Side-chain requirements for a minibinder against a SpoU-type methyltransferase

The target is a tRNA/rRNA methyltransferase SpoU type domain-containing protein from Bacteria candidate phyla.

Target sequence: MNNSPLPKIKRYSKKDGHSYSFGVFPTVDLINKKREHILQVLFHPGLKDTDGVSDLKNLCAKYQIPALYSIAAIEKIAKKENTYAVGVFKKYDVPIRKDQNHVVLVNPSNMGNMGTIIRNMVGFNFYDLAIIGPGADIFDPKVVRSSMGAFFRIRFQYFKSIDEYTSVHKNNIYPFMLDGDKELLLTKFKKPFSMVFGNEGEGLPAYYKKLGQSVYIKHSTKIDSLNLATSVGVGLYIAFDRR

Starting binder sequence: NEKLDEEIARLAQRLLELQMRNKDAENNPELKKLQKMYAEAFKRKMDAVKRGDEEAAEKFRKQMIAILKQQIEILEQ

Predicted structure:
Amino acid sequence: MNNSPLPKIKRYSKKDGHSYSFGVFPTVDLINKKREHILQVLFHPGLKDTDGVSDLKNLCAKYQIPALYSIAAIEKIAKKENTYAVGVFKKYDVPIRKDQNHVVLVNPSNMGNMGTIIRNMVGFNFYDLAIIGPGADIFDPKVVRSSMGAFFRIRFQYFKSIDEYTSVHKNNIYPFMLDGDKELLLTKFKKPFSMVFGNEGEGLPAYYKKLGQSVYIKHSTKIDSLNLATSVGVGLYIAFDRR
Amino acid sequence: NEKLDEEIARLAQRLLELQMRNKDAENNPELKKLQKMYAEAFKRKMDAVKRGDEEAAEKFRKQMIAILKQQIEILEQ
């Protein structure tokens, strides 16, 4: 069994105990928010020596983080990402909090949507994300990258089912559904609340409608539905505390 | 511990500069071994700090310095 604190650097796999932050700014956010989980930072020699690069190098030195230049490692793991700095970090647990407002995603499938949702959550002061069912892998570097640093600011937790979630969290449930009973603009969100969104293709199973106050986002009939991340963003904007 | 941390930071910055100038550093098996040793010492130092074991933390800081110096010596040859 390999006990080295440095994982073998290879293309990301869900089964690995580590993930990657691609880019200078996400890696700075990793160090500032989740430093205890960082394993190393990799630099590509083609990286221009900008103020952001200097800041990252200084942070690595300040916190004694293992850092090195590597062409081969970065090309192996970040070839498509057009990035010259990579943070390597250990996956971690940050369970969602009780008595907070939650976003709940049921079997989310698209990693770009997940990253965008995380970014929007932080933008509207939501910090607790529940994922029901298997769903896309939240630690995938595509999620980390598309969140634009917000990934390291949120708490998240997987639940096997909505029943498991509701056994722990007693929030007022607002399922977002095309056939929801109440228009979003007319909906009063009673705290603590959970906005529940379904899969990109299938939406929410019909029985979710009975779990709380179902909500629909009014849009023209020229489209069938809004993109998941867009729907979450609109819901967040209406529901967040503007004070 | 503040003086040791400052020396680690100085040596780490110098090591990065030398690595950037030396394209062959990435493939040097001795440097790869030392990089793994540094990461192990770093992890043990962090664990020692977390449990409040100041004597162990100082020991690992000194090991980190020694490992950085060895890497620098190789690259300066």

All structures and outcomes described here are computed predictions rather than experimental measurements.

The first variant combines K36Y and F42Y in the binder's second helix, and the predicted call is enhanced binding. K36 only grazes target S4 and L6, whereas Y36 rests against L6. Y42 covers target Q64, I65 and P66, as the phenylalanine does. An aromatic ring plausibly suits the leucine better than a lysine, but neither mutation is tested alone, so the gain belongs to the pair. This variant becomes the template, the best design so far, against which the next is compared.

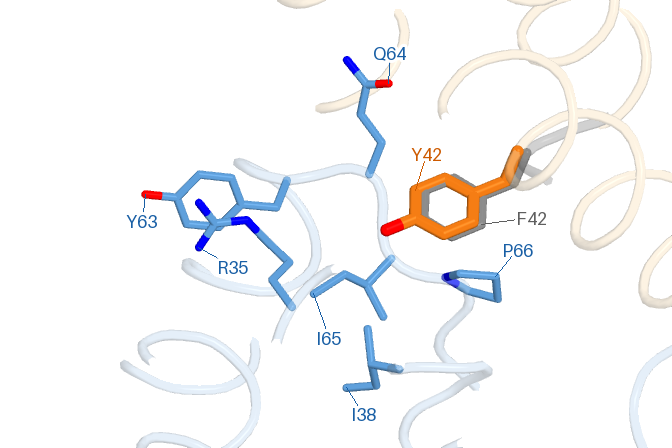
F42Y near target Q64, I65 and P66, with the old side chain in gray, the new one in orange and target residues in blue. In every panel, a dashed line is a polar contact in that particular model; a bond that most other predictions lack is treated as absent in the text.

Judged against the template, the I8E variant has a far looser predicted hold on the target. I8, in the first helix, lies against target Q64. With glutamate there, no reliable bound arrangement emerges, so new contacts cannot be described. A charge is probably costly where a hydrophobic side chain shelters against the target. I8 is retained.

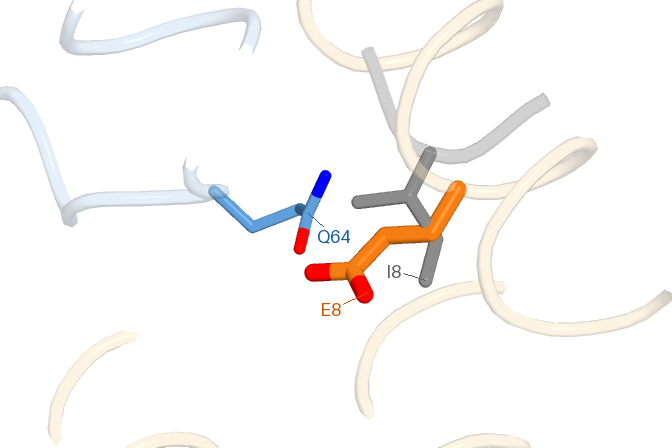
I8E beside target Q64.

If we make M64Q in the binder's third helix, predicted binding stays put. The methionine touches the target's Q64, which happens to share its number, and the new glutamine hydrogen bonds to that residue. Binder A39 also picks up target P5. Polar and nonpolar contacts seem interchangeable here, and the template is unchanged.

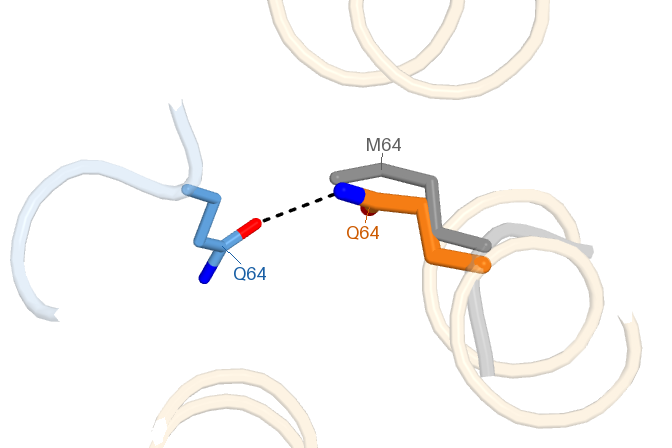
Binder mutation M64Q beside target Q64.

If we introduce R51A in the second helix, the prediction is steady binding. Neither arginine nor alanine keeps any contact with the target, which probably explains the indifference. Binder A39 again reaches target P5, without evident benefit. The mutation is not adopted.

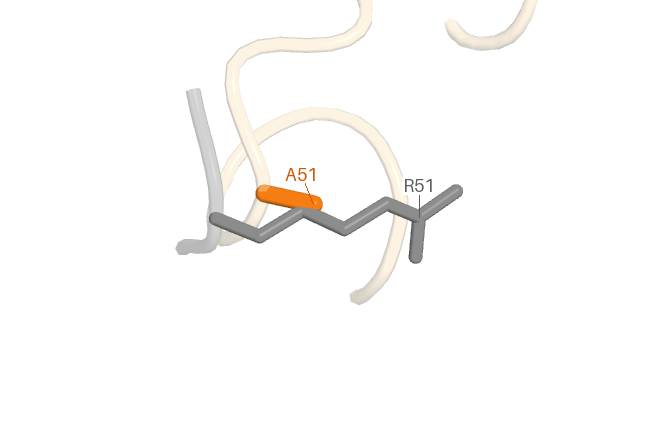
R51A, with no target residue near enough to be drawn.

With M20Q and Y38L in place, predicted binding falls sharply. In the first helix, Q20 preserves the methionine's contact with target Y69 and adds a hydrogen bond to it. In the second, L38 still meets target P66 but lacks the hydroxyl through which tyrosine bonds to the backbone of target Q64. Binder D5 also loses its hydrogen bond to Q64 and merely leans on it. Weaker anchoring around that glutamine is a likely cause, although M20Q may contribute. Both mutations are dropped.

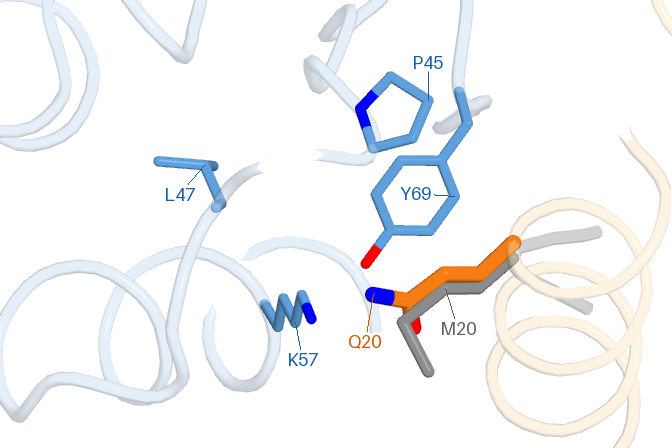
M20Q among target P45, L47, K57 and Y69.

Following K43R in the second helix, the modelled complex is about equally stable. The template's lysine has no lasting contact, while arginine lies against target P5 and hydrogen bonds to its backbone. Binder A39 meets P5 as well. The added contacts bring no clear advantage, perhaps because the target's N-terminal loop is mobile, and K43 stays.

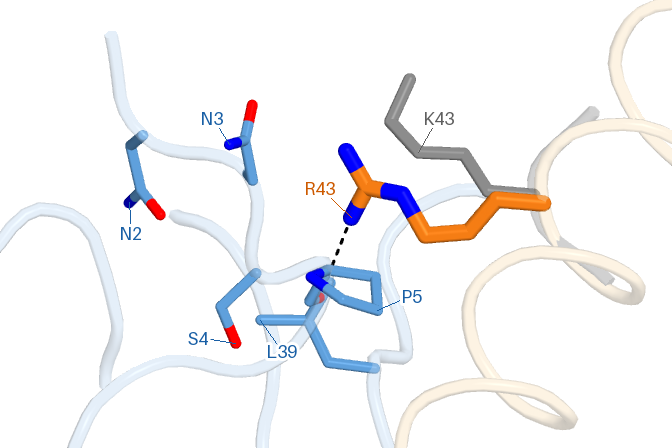
R43 in the K43R variant, beside target N3, S4 and P5.

For M20K, the predicted call is enhanced binding. Lysine keeps the methionine's contact with target Y69 and adds a salt bridge to target D49. Its long aliphatic stem can lie along the ring while its amine reaches the carboxylate, a benefit that apparently outweighs the nearby positive charge of target K57. Binder A39 gains target P5 too, but it also does so in neutral variants. M20K joins the template.

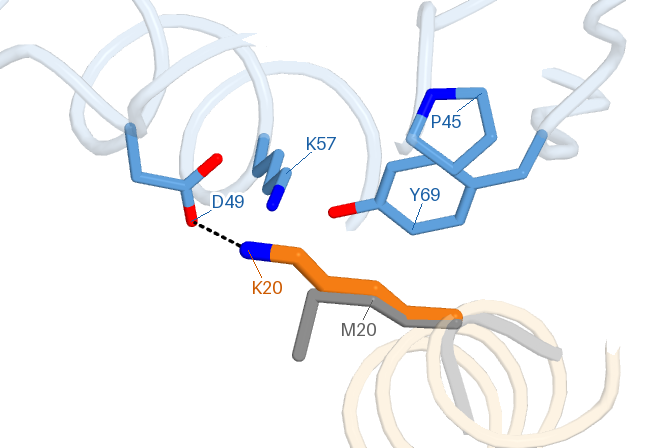
M20K with target D49, K57 and Y69.

Judged against this template, the Y36Q variant's predicted hold is neither firmer nor looser. The tyrosine here spreads over target S4, P5 and L6, whereas glutamine touches L6 and hydrogen bonds to its backbone. That bond may compensate for the smaller surface, so a ring appears dispensable. Y36 is kept.

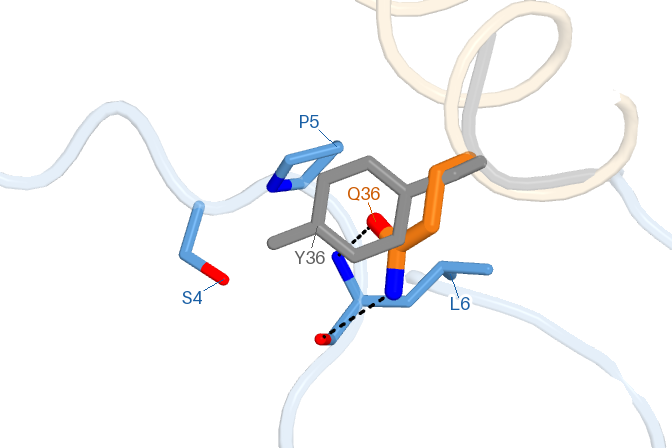
Y36Q next to target S4, P5 and L6.

If we make K20Q and R21K in the first helix, predicted binding goes down. Q20 stays against target Y69 and hydrogen bonds to it and to target K57, but gives up the salt bridge to D49. Position 21 makes no persistent contact with either side chain. Binder A12 gains target A61, while binder Q13 and L16 lose target A61 and L68, respectively. The missing salt bridge is the likeliest explanation, though the mutations are not separated. Neither is carried forward.

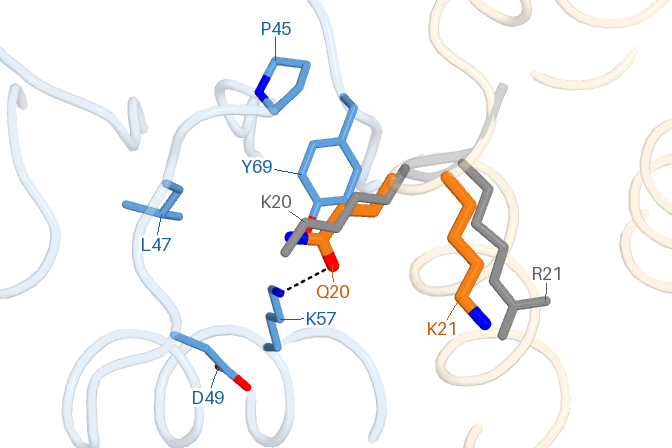
K20Q and R21K, with target D49, K57 and Y69.

If we introduce Q35N and A39R in the second helix, we expect looser binding. Q35 only brushes target L6 and L68, and the shorter asparagine brushes L68 alone. A39 nestles among target P5, L6 and P66, whereas arginine leaves P5 and extends to hydrogen bond with target Q40. Meanwhile, binder D5 and Y38 both lose their hydrogen bonds to target Q64. The bulky arginine may displace the binder from its seat, and the template stands.

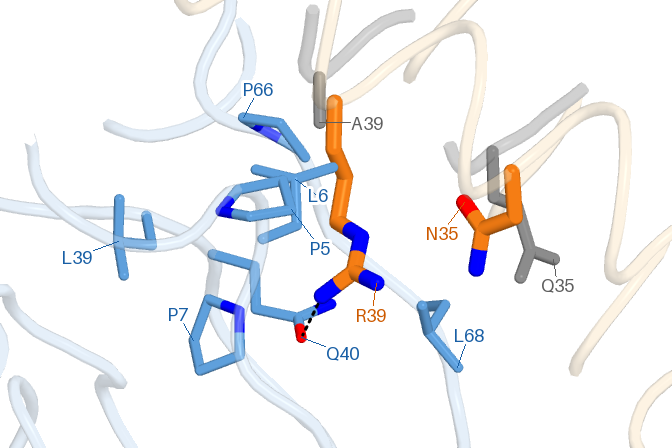
A39R and Q35N near target P5, L6, Q40, P66 and L68.

With D5L and K20W in place, predicted binding falls steeply. Near the start of the first helix, leucine cannot reproduce the aspartate's hydrogen bond and scarcely reaches target Q64. Tryptophan lies against target P45 and Y69 but forfeits the salt bridge to D49, and binder A12 gains target A61. The extra hydrophobic contact does not seem to repay the lost polar ones, and the pair is discarded.

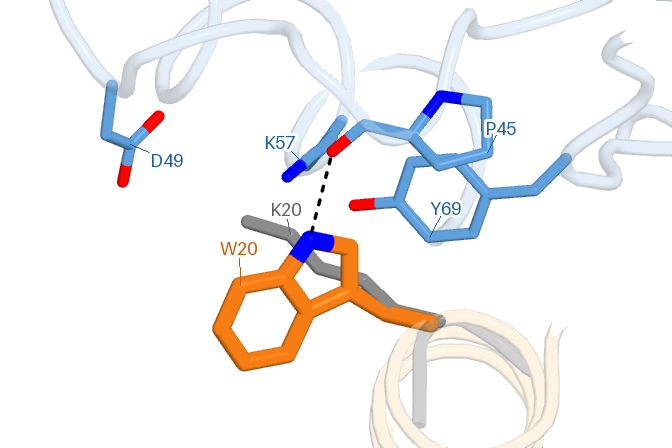
K20W among target P45, D49, K57 and Y69.

Following Y42R and K45R in the second helix, the modelled complex is less stable. R42 keeps the tyrosine's contacts with target Q64, I65 and P66 and adds hydrogen bonds to the backbone of target Y63 and Q64. R45 bonds to Q64 just as the lysine does. The contacts alone do not explain the decline, although a flexible, charged side chain may cover isoleucine and proline less well than a ring. The template keeps Y42 and K45.

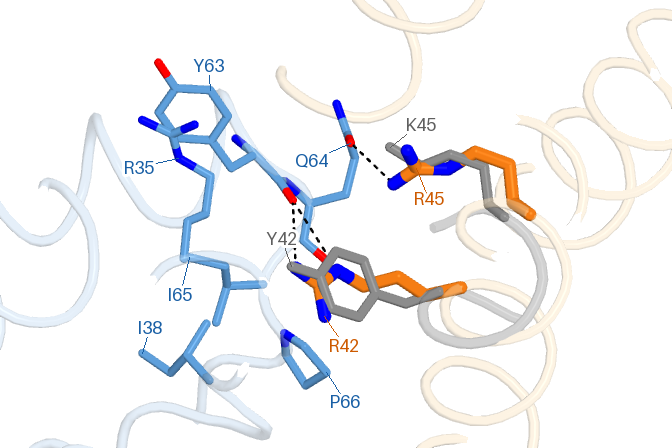
Y42R and K45R near target Y63, Q64, I65 and P66.

For D5S with E40P, the predicted call is greatly reduced binding. Serine maintains the hydrogen bond to target Q64, and proline, like glutamate, touches target P5, so the contacts offer no explanation. Proline lacks a backbone amide hydrogen and may distort the second helix, though losing the aspartate could also matter. Neither mutation is retained.

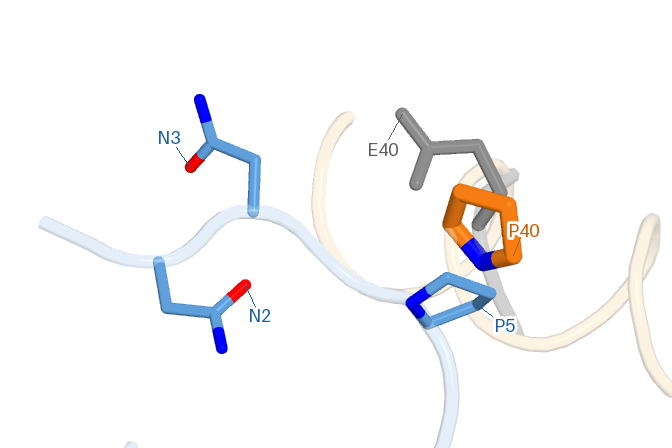
E40P beside target N2, N3 and P5.

Judged against the template, the variant with A12I and Q13L has a firmer predicted hold. Both sit in the first helix. A12 has no steady partner, whereas isoleucine reaches target A61 and Q64. L13 gives up the glutamine's hydrogen bond to target N58 and lies against target K57 and A61, while binder Q19 adds packing against target Y69. Together, the branched side chains probably bury the target helix around A61 more completely. Both enter the template.

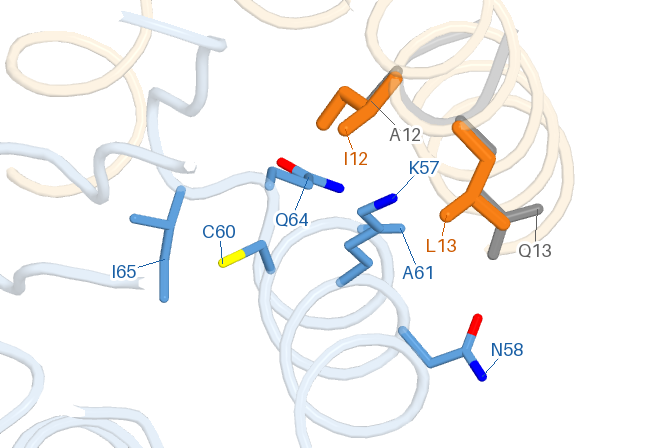
Q13L and A12I facing target K57, N58, A61 and Q64.

If we make A9E and Y36F, predicted binding stays put. In the first helix, E9 keeps the alanine's contact with target A61 and extends to target K62 without forming a salt bridge. F36 rests on target L6 as tyrosine does, suggesting that the hydroxyl matters little. Binder L16 loses touch with target F43. With no net gain, the template remains.

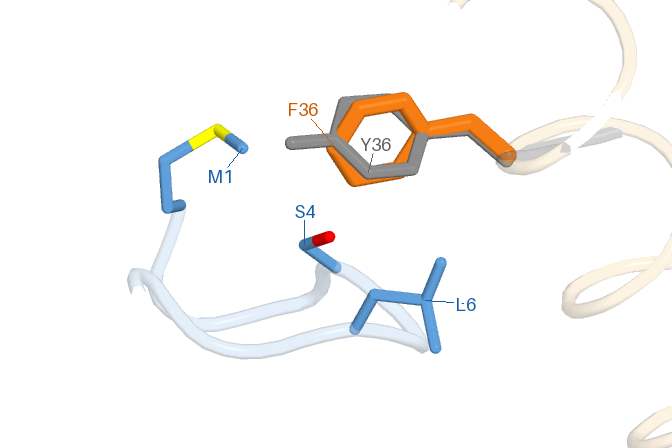
Y36F near target M1, S4 and L6.

If we introduce K45F, the prediction is again steady binding. Phenylalanine replaces the lysine's hydrogen bond to target Q64 with nonpolar contact. Binder D5 loses its hydrogen bond to Q64, binder M64 its contact with that residue, and binder A39 its contact with target P66. The ring may offset these losses, which suggests that the D5 bond is not indispensable. K45 is kept.

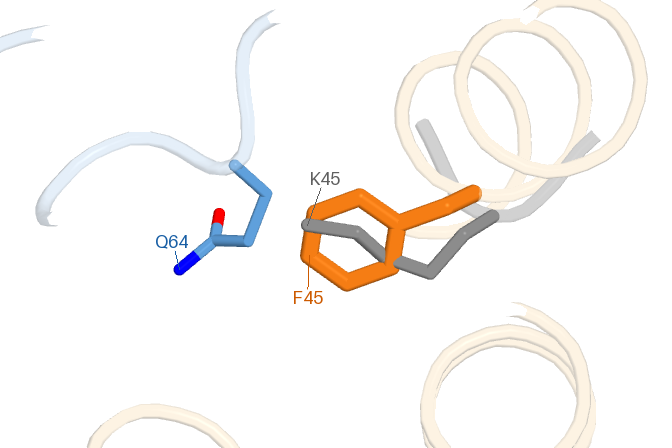
K45F beside target Q64.

With L15A in place, predicted binding stays level. This first-helix position has no stable contact as either leucine or alanine, and a new contact between binder Q35 and target L68 makes no apparent difference. The mutation is not adopted.

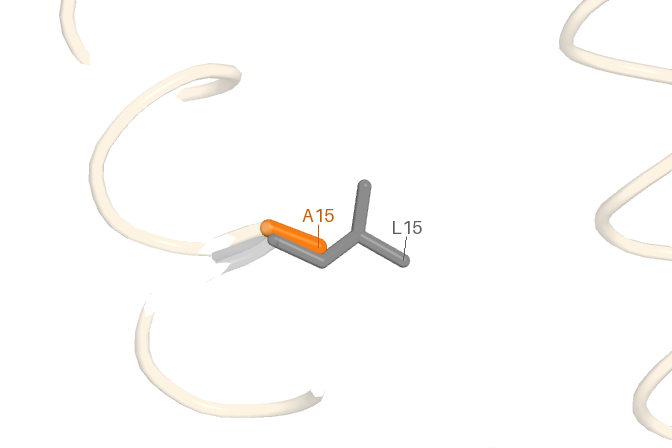
L15A, with no target residue close enough to appear.

The best design overall therefore carries A12I, Q13L, M20K, K36Y and F42Y. Its interface is modelled with confidence, and it is predicted to bind far better than the starting design.

Final binder sequence: NEKLDEEIARLILRLLELQKRNKDAENNPELKKLQYMYAEAYKRKMDAVKRGDEEAAEKFRKQMIAILKQQIEILEQ

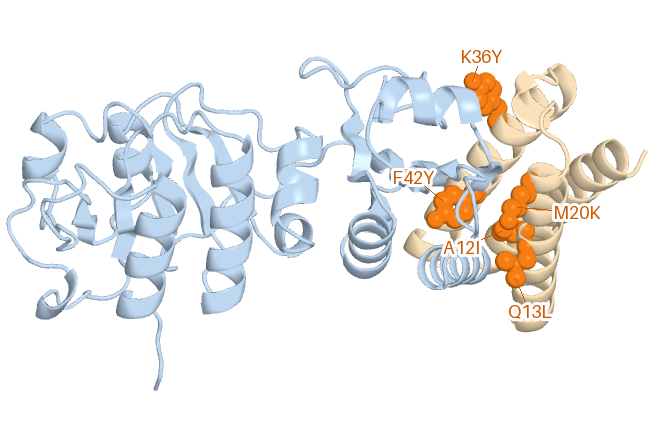
The final complex, with the target in pale blue, the binder in pale orange and side chains that differ from the start as orange spheres.

The predictions favor a first helix that presents hydrophobic side chains at binder positions 8, 12 and 13 to the target surface around K57, A61 and Q64, and a lysine at 20 that spans target Y69 and D49. Binder L16 and Q19 on the target's strand residues, and E26 at target S70 to A72, complete this side of the interface, though none is varied. On the second helix, the favored arrangement has tyrosine at 38 bonding to the backbone of target Q64, a small residue at 39 and an aromatic ring at 42 over target I65 and P66. Binder positions 36, 43, 45 and 64 tolerate the alternatives tried on the template, as do the noncontacting 15 and 51.

The clearest change to avoid is a negative charge at binder position 8. On the weaker evidence of paired mutations, the predictions also disfavor replacing D5, K20 or Y38, placing arginine at 39 or 42, and putting proline within the second helix. Extra hydrogen bonds do not by themselves improve predicted binding, whereas close nonpolar coverage and a well-placed salt bridge accompany the gains.